Biochemist: A glycine sits in the middle of a target helix, leaving a gap among the side chains that face our minibinder. The target is a bacterial YCII-related domain-containing protein: MPKYIYIYHGGSKPETEAEQQRVMAAWGAWMEDLGPKLADGGAPVGQSKTVTKDGVSDDGGANPISGYSMVEATDHDEAAKMAAGCPILDDGGTVEIAEILPM

The binder starts as: SKEDAEEAEGMFRTLKSFMKLYMMMMKNAKQAKEEGSEEAAEGEEAVEAMRNDALRFVRRYGPKIMKYASRRSRRRFRRYVRMLQ

Predicted complex (target, then binder):
Amino acid sequence: MPKYIYIYHGGSKPETEAEQQRVMAAWGAWMEDLGPKLADGGAPVGQSKTVTKDGVSDDGGANPISGYSMVEATDHDEAAKMAAGCPILDDGGTVEIAEILPM
Amino acid sequence: SKEDAEEAEGMFRTLKSFMKLYMMMMKNAKQAKEEGSEEAAEGEEAVEAMRNDALRFVRRYGPKIMKYASRRSRRRFRRYVRMLQ
């Protein structure tokens, strides 16, 4: 079955520990909805660096990644439908979706 | 079958992701309680919600995991179920 990477952008840092716990619980509920299609639960990520031939920047540009996951889906449209329930969408973020091409 | 084993291992990987998140939430709740946070009770409610979601996953997919997953995954699965109880 085709595999897709979810690249998260944006989202906000919870202001309280209780809000953090509620957000984490929402991610858990979404993972249950994905069920066996969740290939890798992924992780949040920290500050990016960008390397070019001209040097290193201590950022990820205009739209740095904030985390990732991986799923299995029959096609790109299904992967997008599955992403519609992602909690980051209610938190000012987005999910960028690309197929992990077989090698 | 080989296909059943692959599916069962996939279900187990998802449970592993649940358990990683659940354990982190329990650690956060413990820390909030030790720090005397006024919101510690709300954090504990979120932990309970996560526990219930994990138990629902176990109920739905546990039989296939126990039937087809590897011996190592089945041992780990039983351990996770005990942690949720």
């Amino acid at each position: 079955m085709p595999k897709y990477i979810y690249i998260y952008h944006g989202g906000s840092k919870p202001e309280t520990e209780a809000e953090q716990q509620r957000v984490m619980a929402a991610w858990g509920a979404w993972m249950e909805d994905l069920g066996p299609k969740l290939a890798d639960g992924g992780a949040p990520v920290g500050q990016s660096k960008t390397v070019t031939k001209d040097g290193v920047s201590d950022d990820g540009g205009a739209n740095p990644i904030s985390g990732y996951s991986m799923v299995e889906a029959t096609d790109h449209d299904e992967a997008a439908k599955m992403a519609a329930g992602c909690p980051i969408l209610d938190d000012g973020g987005t999910v960028e979706i690309a197929e992990i091409l077989p090698m | 079958s080989k296909e059943d084993a692959e599916e069962a291992e996939g279900m187990f990987r998802t449970l592993k992701s649940f358990m990683k998140l659940y354990m982190m939430m329990m650690k956060n709740a413990k820390q909030a309680k030790e720090e005397g946070s006024e919101e510690a009770a709300e954090g504990e409610e979120a932990v309970e919600a996560m526990r219930n979601d994990a138990l629902r996953f176990v109920r739905r997919y546990g039989p296939k995991i126990m039937k087809y997953a590897s011996r190592r995954s089945r041992r780990r699965f039983r351990r996770y179920v005990r942690m949720l109880q």

Structural biologist: The binder's first two helices lie against that target helix and its flanking loops. Every structure and binding effect here is computed, with none measured in a laboratory. We compare each variant with the baseline, the best design so far.

Biochemist: How would binding shift if the binder took on E39D/A46K?

Structural biologist: It would likely weaken sharply. In binder helix 2, E39 hydrogen-bonds to target T16 and touches target A18, while binder A46 rests against target Q21. The variant cannot be placed reliably. Aspartate may fall short, or lysine may crowd the interface, but their effects are inseparable here.

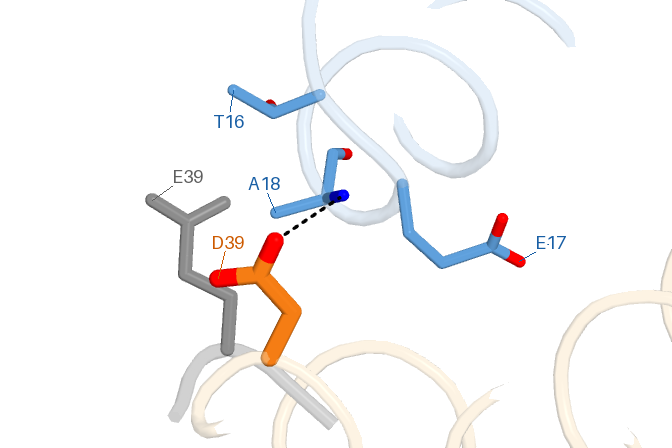
E39D beside target T16, E17 and A18, with the old side chain gray, the new one orange and target residues blue. Throughout, dashed lines are the polar contacts of just the one model drawn; the text goes by what most predictions agree on, which may be fewer bonds.

Biochemist: Where does N28T land relative to the baseline?

Structural biologist: Below it, by prediction. N28, in binder helix 1, hydrogen-bonds to target Q21. Threonine is shorter and branched, so it may miss that partner, though the variant's binding geometry is uncertain.

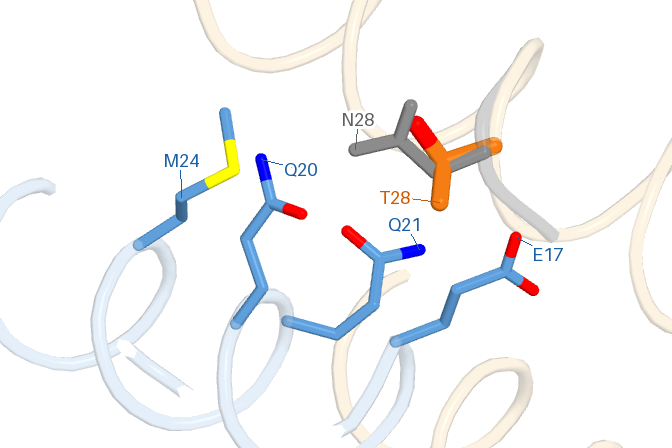
N28T beside target E17, Q20, Q21 and M24.

Biochemist: What is the expected outcome of D53S?

Structural biologist: Probably improved binding. D53, in binder helix 2, holds a negative charge near target E32, whereas serine hydrogen-bonds to that glutamate. Trading repulsion for a bond plausibly explains the gain, even though binder E42 loses contact with target A18. D53S joins the baseline.

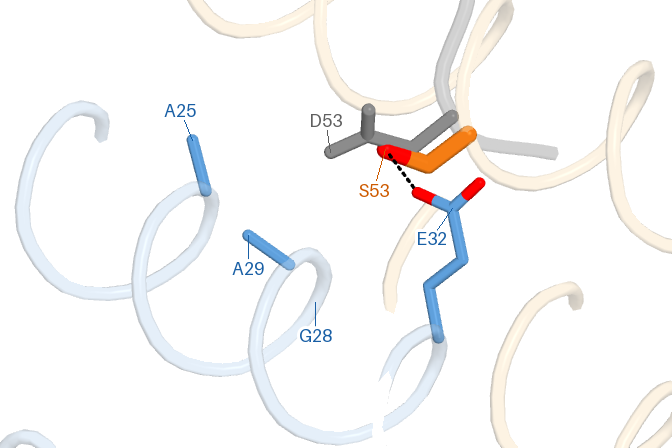
D53S beside target A25, G28, A29 and E32.

Biochemist: How would binding shift with M25H/R56K?

Structural biologist: It would likely weaken greatly. M25, in binder helix 1, nestles against target Q21, M24 and A25, and R56, in binder helix 2, forms a salt bridge with target E32. No dependable complex emerges for the variant. Histidine is more polar and rigid than methionine, and lysine has less reach than arginine, so either could be responsible.

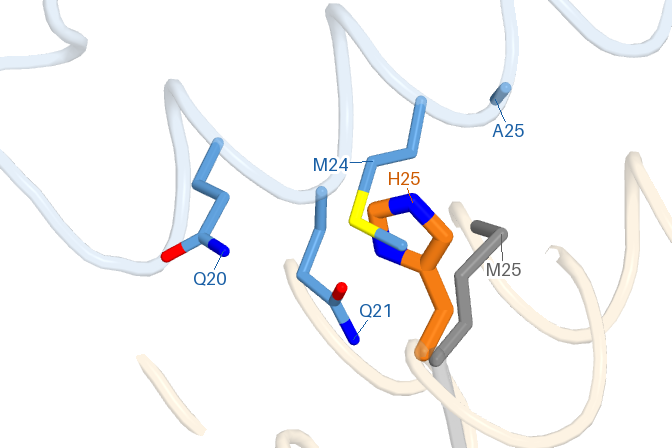
M25H overlaid on the baseline pose, beside target Q20, Q21, M24 and A25.

Biochemist: Where does E42W land?

Structural biologist: Far below the baseline in the predictions. Tryptophan in binder helix 2 touches target A18 but gives up the glutamate's salt bridge to target R22. Binder L21 also loses target W27, and binder N28 loses its hydrogen bond to target Q21, suggesting that the bulky ring disturbs the wider fit.

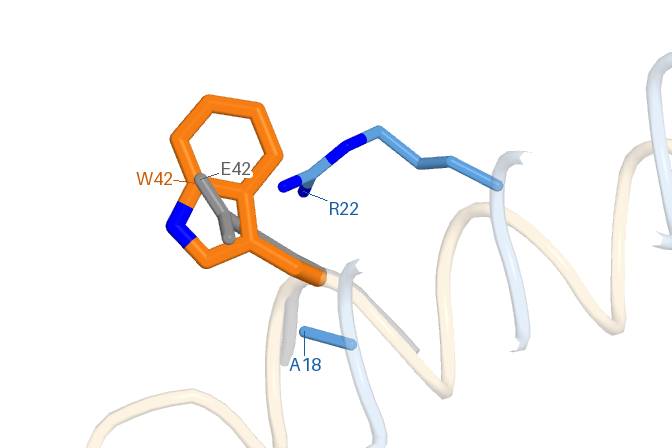
E42W beside target A18 and R22.

Biochemist: What should we expect from T14H/L21W?

Structural biologist: Probably much diminished binding. In binder helix 1, T14 hydrogen-bonds to the backbone of target loop residues G35 and L38, and binder L21 lies against target M24, W27 and M31. Larger rings might fit poorly at either spot, but the new contacts cannot be trusted.

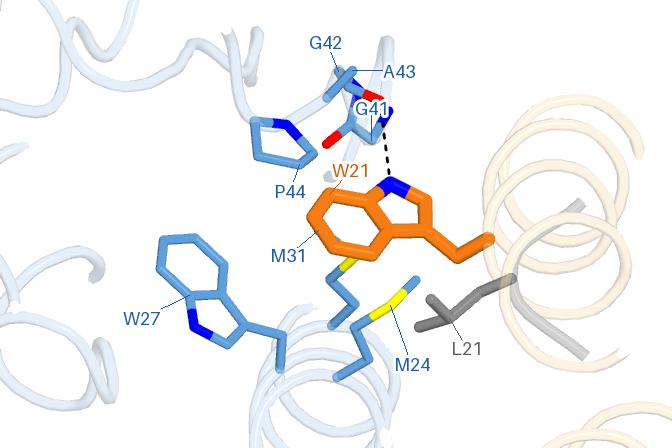
L21W beside target residues including M24, W27 and M31.

Biochemist: How would binding shift with T14F alone?

Structural biologist: It would likely weaken. Phenylalanine touches target M31, E32, G35 and L38, but has no hydroxyl to bond with the loop backbone. Among other shifts, binder N28 loses its bond to target Q21. The added packing apparently does not repay the lost hydrogen bonds.

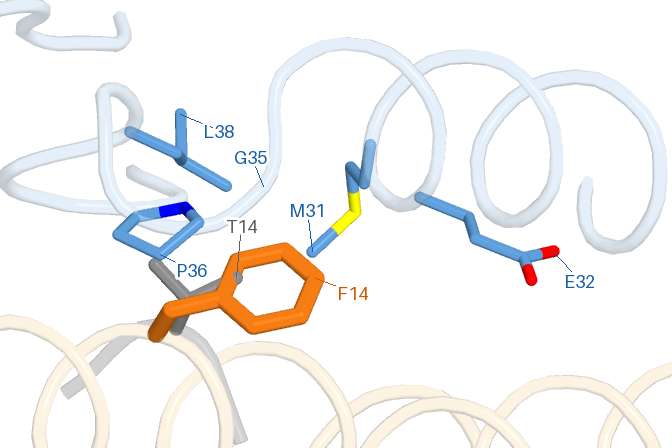
T14F beside target M31, E32, G35, P36 and L38.

Biochemist: Where does S53E land?

Structural biologist: It is predicted far below the baseline, with no clear way of docking. The serine that bonds to target E32 gives way to a longer, negative side chain, which presumably brings back the repulsion and adds bulk.

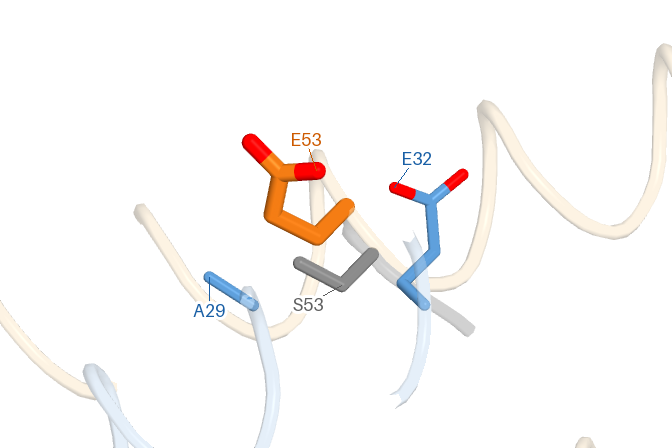
S53E beside target A29 and E32.

Biochemist: What is the expected outcome of E35F?

Structural biologist: Probably unchanged binding. It removes a negative charge in binder helix 1 near target E17, but the phenylalanine finds no lasting partner. Contacts appear elsewhere, including a salt bridge from binder R13 to target E72, without evident benefit. The baseline keeps E35.

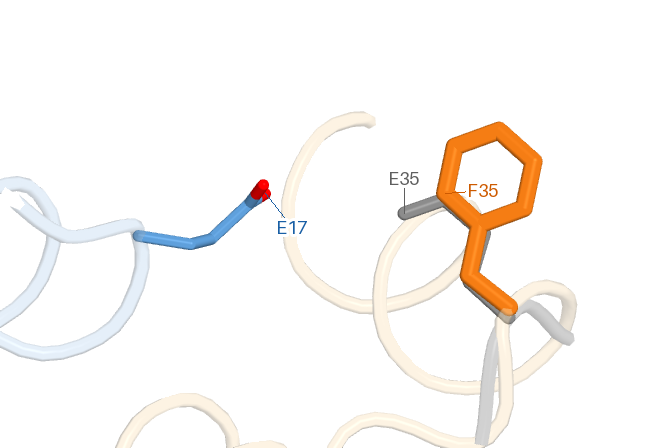
E35F beside target E17.

Biochemist: How would binding respond to G43F?

Structural biologist: It would probably not shift. G43, in binder helix 2, only grazes target Q21, while phenylalanine covers target E17, A18 and Q21. However, binder L21 loses target W27, and binder E39 loses its bond to target T16. Gains and losses may cancel, and the mutation is not kept.

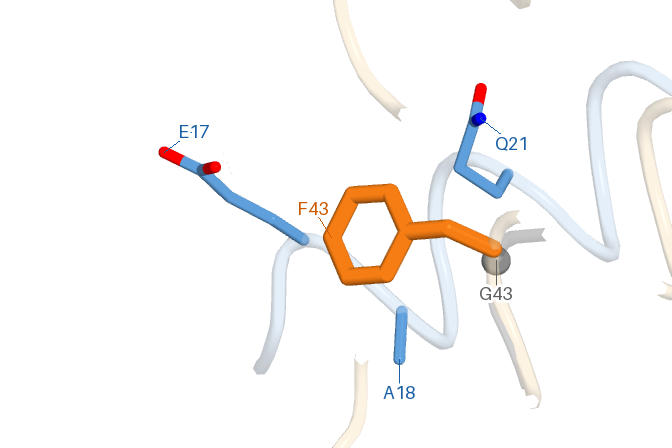
G43F beside target E17, A18 and Q21.

Biochemist: Where does R13M/M25F land?

Structural biologist: Far below the baseline, as modelled. Both sit in binder helix 1. The first removes an arginine that hydrogen-bonds to the backbone of target A39. The second puts a rigid ring where flexible methionine fits against target Q21, M24 and A25. With the variant's placement unresolved, neither can be singled out.

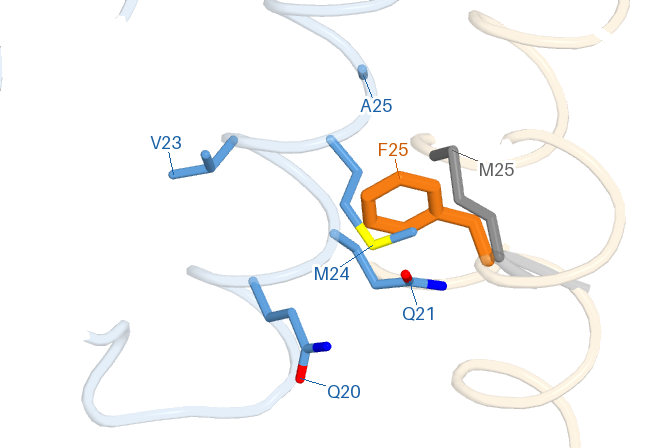
M25F overlaid on the baseline pose, beside target Q20, Q21, V23, M24 and A25.

Biochemist: What should we expect from Q31R/G43I?

Structural biologist: Probably improved binding. Isoleucine settles against target E17, A18 and Q21, where glycine offered almost nothing. In binder helix 1, Q31 has no stable partner, and arginine just brushes target E17, though their opposite charges may help. Binder E39 gains bonds to the backbone of target E17 and A18, while binder E42 loses its salt bridge. Neither mutation is isolated, and both enter the baseline.

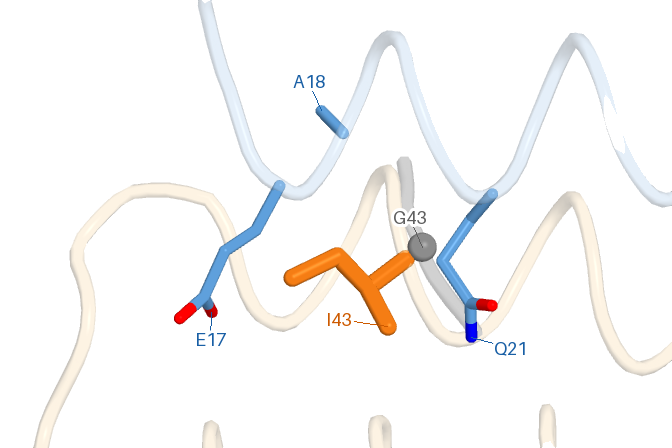
G43I beside target E17, A18 and Q21.

Biochemist: How would binding shift with T14D?

Structural biologist: It would likely weaken severely, and the model finds no convincing arrangement. Threonine both touches and hydrogen-bonds to target G35 and L38. Charged aspartate cannot donate a side-chain hydrogen bond and is probably costly to bury against that loop.

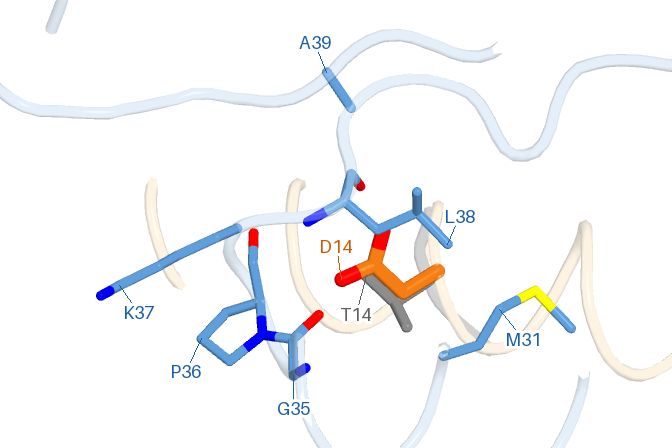
T14D overlaid on the baseline pose, beside target residues including M31, G35 and L38.

Biochemist: Where does R31H/S53N land?

Structural biologist: Below the baseline, by prediction. Histidine, like arginine, hardly reaches target E17. Binder S53 only skims target G28, A29 and E32 in this baseline, and asparagine presses against that glutamate. Binder L21 also loses target M31. Reduced positive charge or added bulk could be the cost.

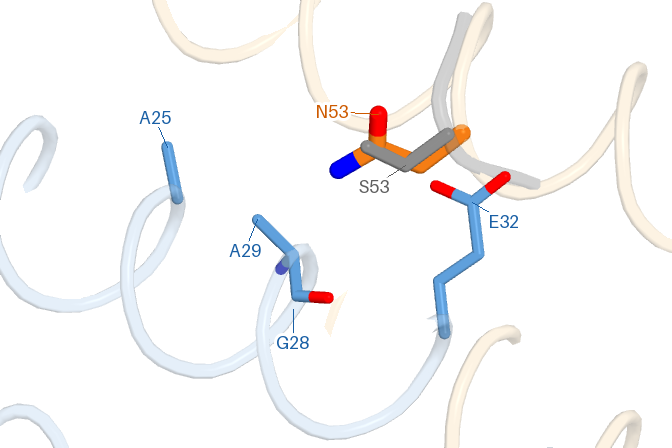
S53N beside target A25, G28, A29 and E32.

Biochemist: What is the expected outcome of A29L?

Structural biologist: Probably unchanged binding. Alanine and leucine at this spot in binder helix 1 both make only glancing contact with target Q21, suggesting a peripheral position. Binder E42 and A46 pick up contacts with target R22, but the baseline stays as it is.

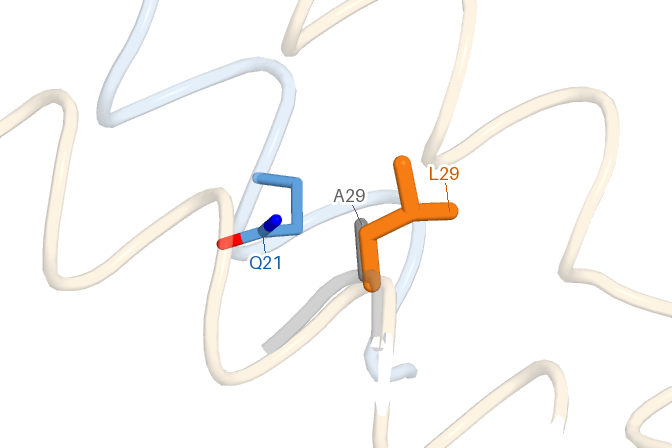
A29L beside target Q21.

Biochemist: How would binding shift with R31D/S53I?

Structural biologist: It would likely weaken a great deal. Aspartate loses arginine's faint contact with target E17 and reverses the charge. Isoleucine sits more firmly than serine against target G28, A29 and E32, while binder F18 loses target G28. Charge mismatch, crowding or both may contribute.

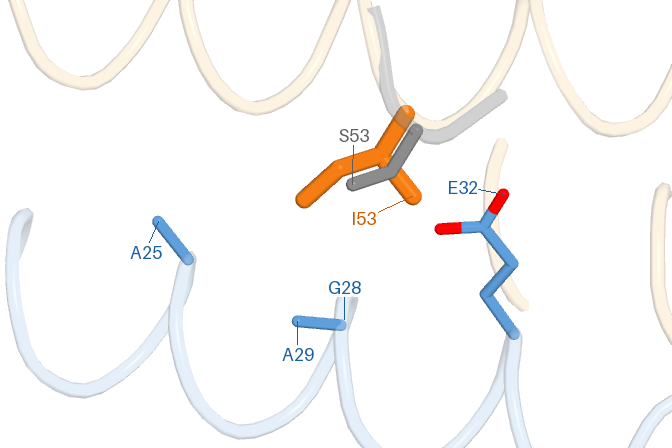
S53I beside target A25, G28, A29 and E32.

Biochemist: Where does F18Y land?

Structural biologist: The prediction puts it below the baseline. In binder helix 1, tyrosine keeps phenylalanine's contacts with target G28, M31 and E32 and adds a hydrogen bond to that glutamate's backbone. Binder N28 loses its packing against target Q21, while binder E42 regains its salt bridge. These contacts do not clearly explain the decline.

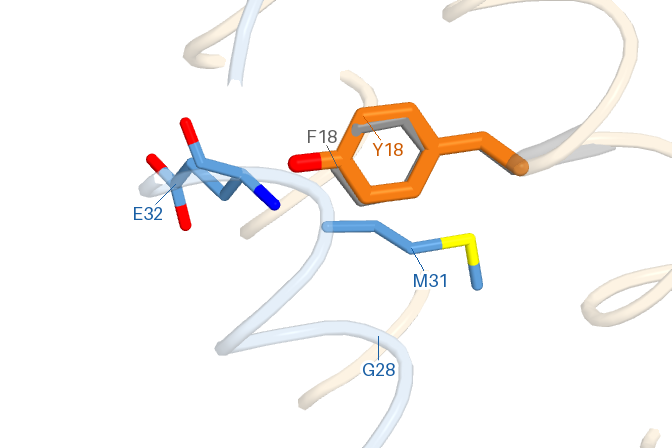
F18Y beside target G28, M31 and E32.

Biochemist: What should we expect from F18M?

Structural biologist: Probably improved binding. Methionine keeps target M31 and E32 but lets go of target G28. Binder T14 gains contact with target M31 while losing its bond to target L38, and binder E42 and A46 engage target R22. A flexible hydrophobic chain may let the helices seat better than a ring does. F18M is carried forward.

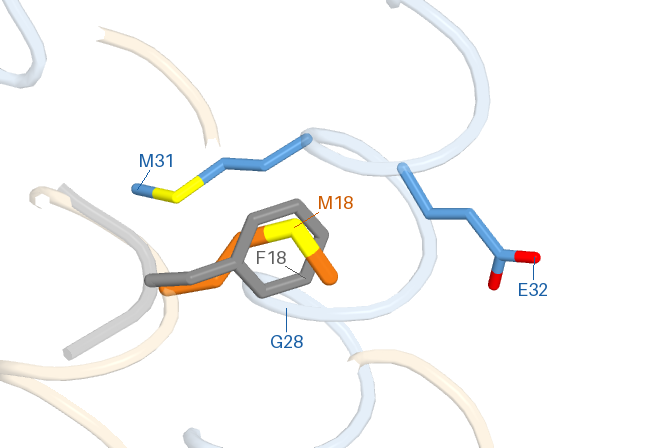
F18M beside target G28, M31 and E32.

Biochemist: How would binding shift with G10L/M18S?

Structural biologist: It would likely weaken. In binder helix 1, leucine rests on target P36, which glycine scarcely reaches. Serine hydrogen-bonds to target E32, but both it and binder T14 are now out of contact with target M31. Losing that hydrophobic cover may be the cost, although leucine could contribute.

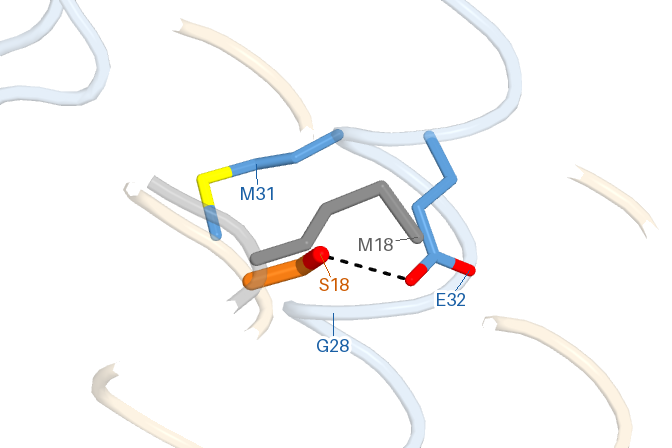
M18S beside target G28, M31 and E32.

Biochemist: Which design comes out best overall?

Structural biologist: The one carrying F18M/Q31R/G43I/D53S, which is predicted to bind far better than the start and has a confidently modelled interface: SKEDAEEAEGMFRTLKSMMKLYMMMMKNAKRAKEEGSEEAAEIEEAVEAMRNSALRFVRRYGPKIMKYASRRSRRRFRRYVRMLQ

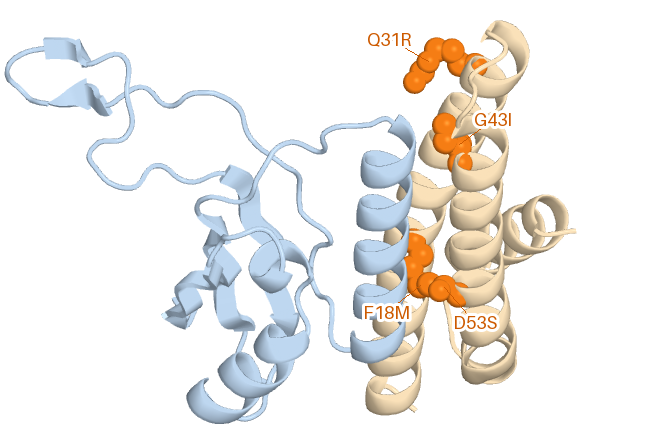
The final complex, with the target pale blue, the binder pale orange and side chains that differ from the start as orange spheres.

Biochemist: So what does this target want from a binder?

Structural biologist: The predictions favor a flexible hydrophobic strip on binder helix 1, with M18, L21, M24 and M25 covering the target helix around its M24, W27 and M31. Hydrogen bonds flank that strip, from binder T14 to the target loop backbone and from binder N28 to target Q21. Binder M11, F57 and Y61 cover the loop at target G35 and P36, and binder M50 lies over the helical glycine, target G28.

On binder helix 2, they favor a small, neutral serine at 53, alongside R56, to meet target E32. The binder's E39 and E42 pair with target T16 and R22, and its A46 stays small. Isoleucine at binder position 43 and arginine at 31 are favored together.

They disfavor acids at binder positions 14 and 53, rings at 14, tyrosine at 18, threonine at 28 and tryptophan at 42. Rings at 21 or 25, serine at 18 and larger neutral residues at 53 also fare poorly, though only in paired mutations. Extra contact alone does not reliably improve predicted binding, especially when existing hydrogen bonds or packing are lost in exchange.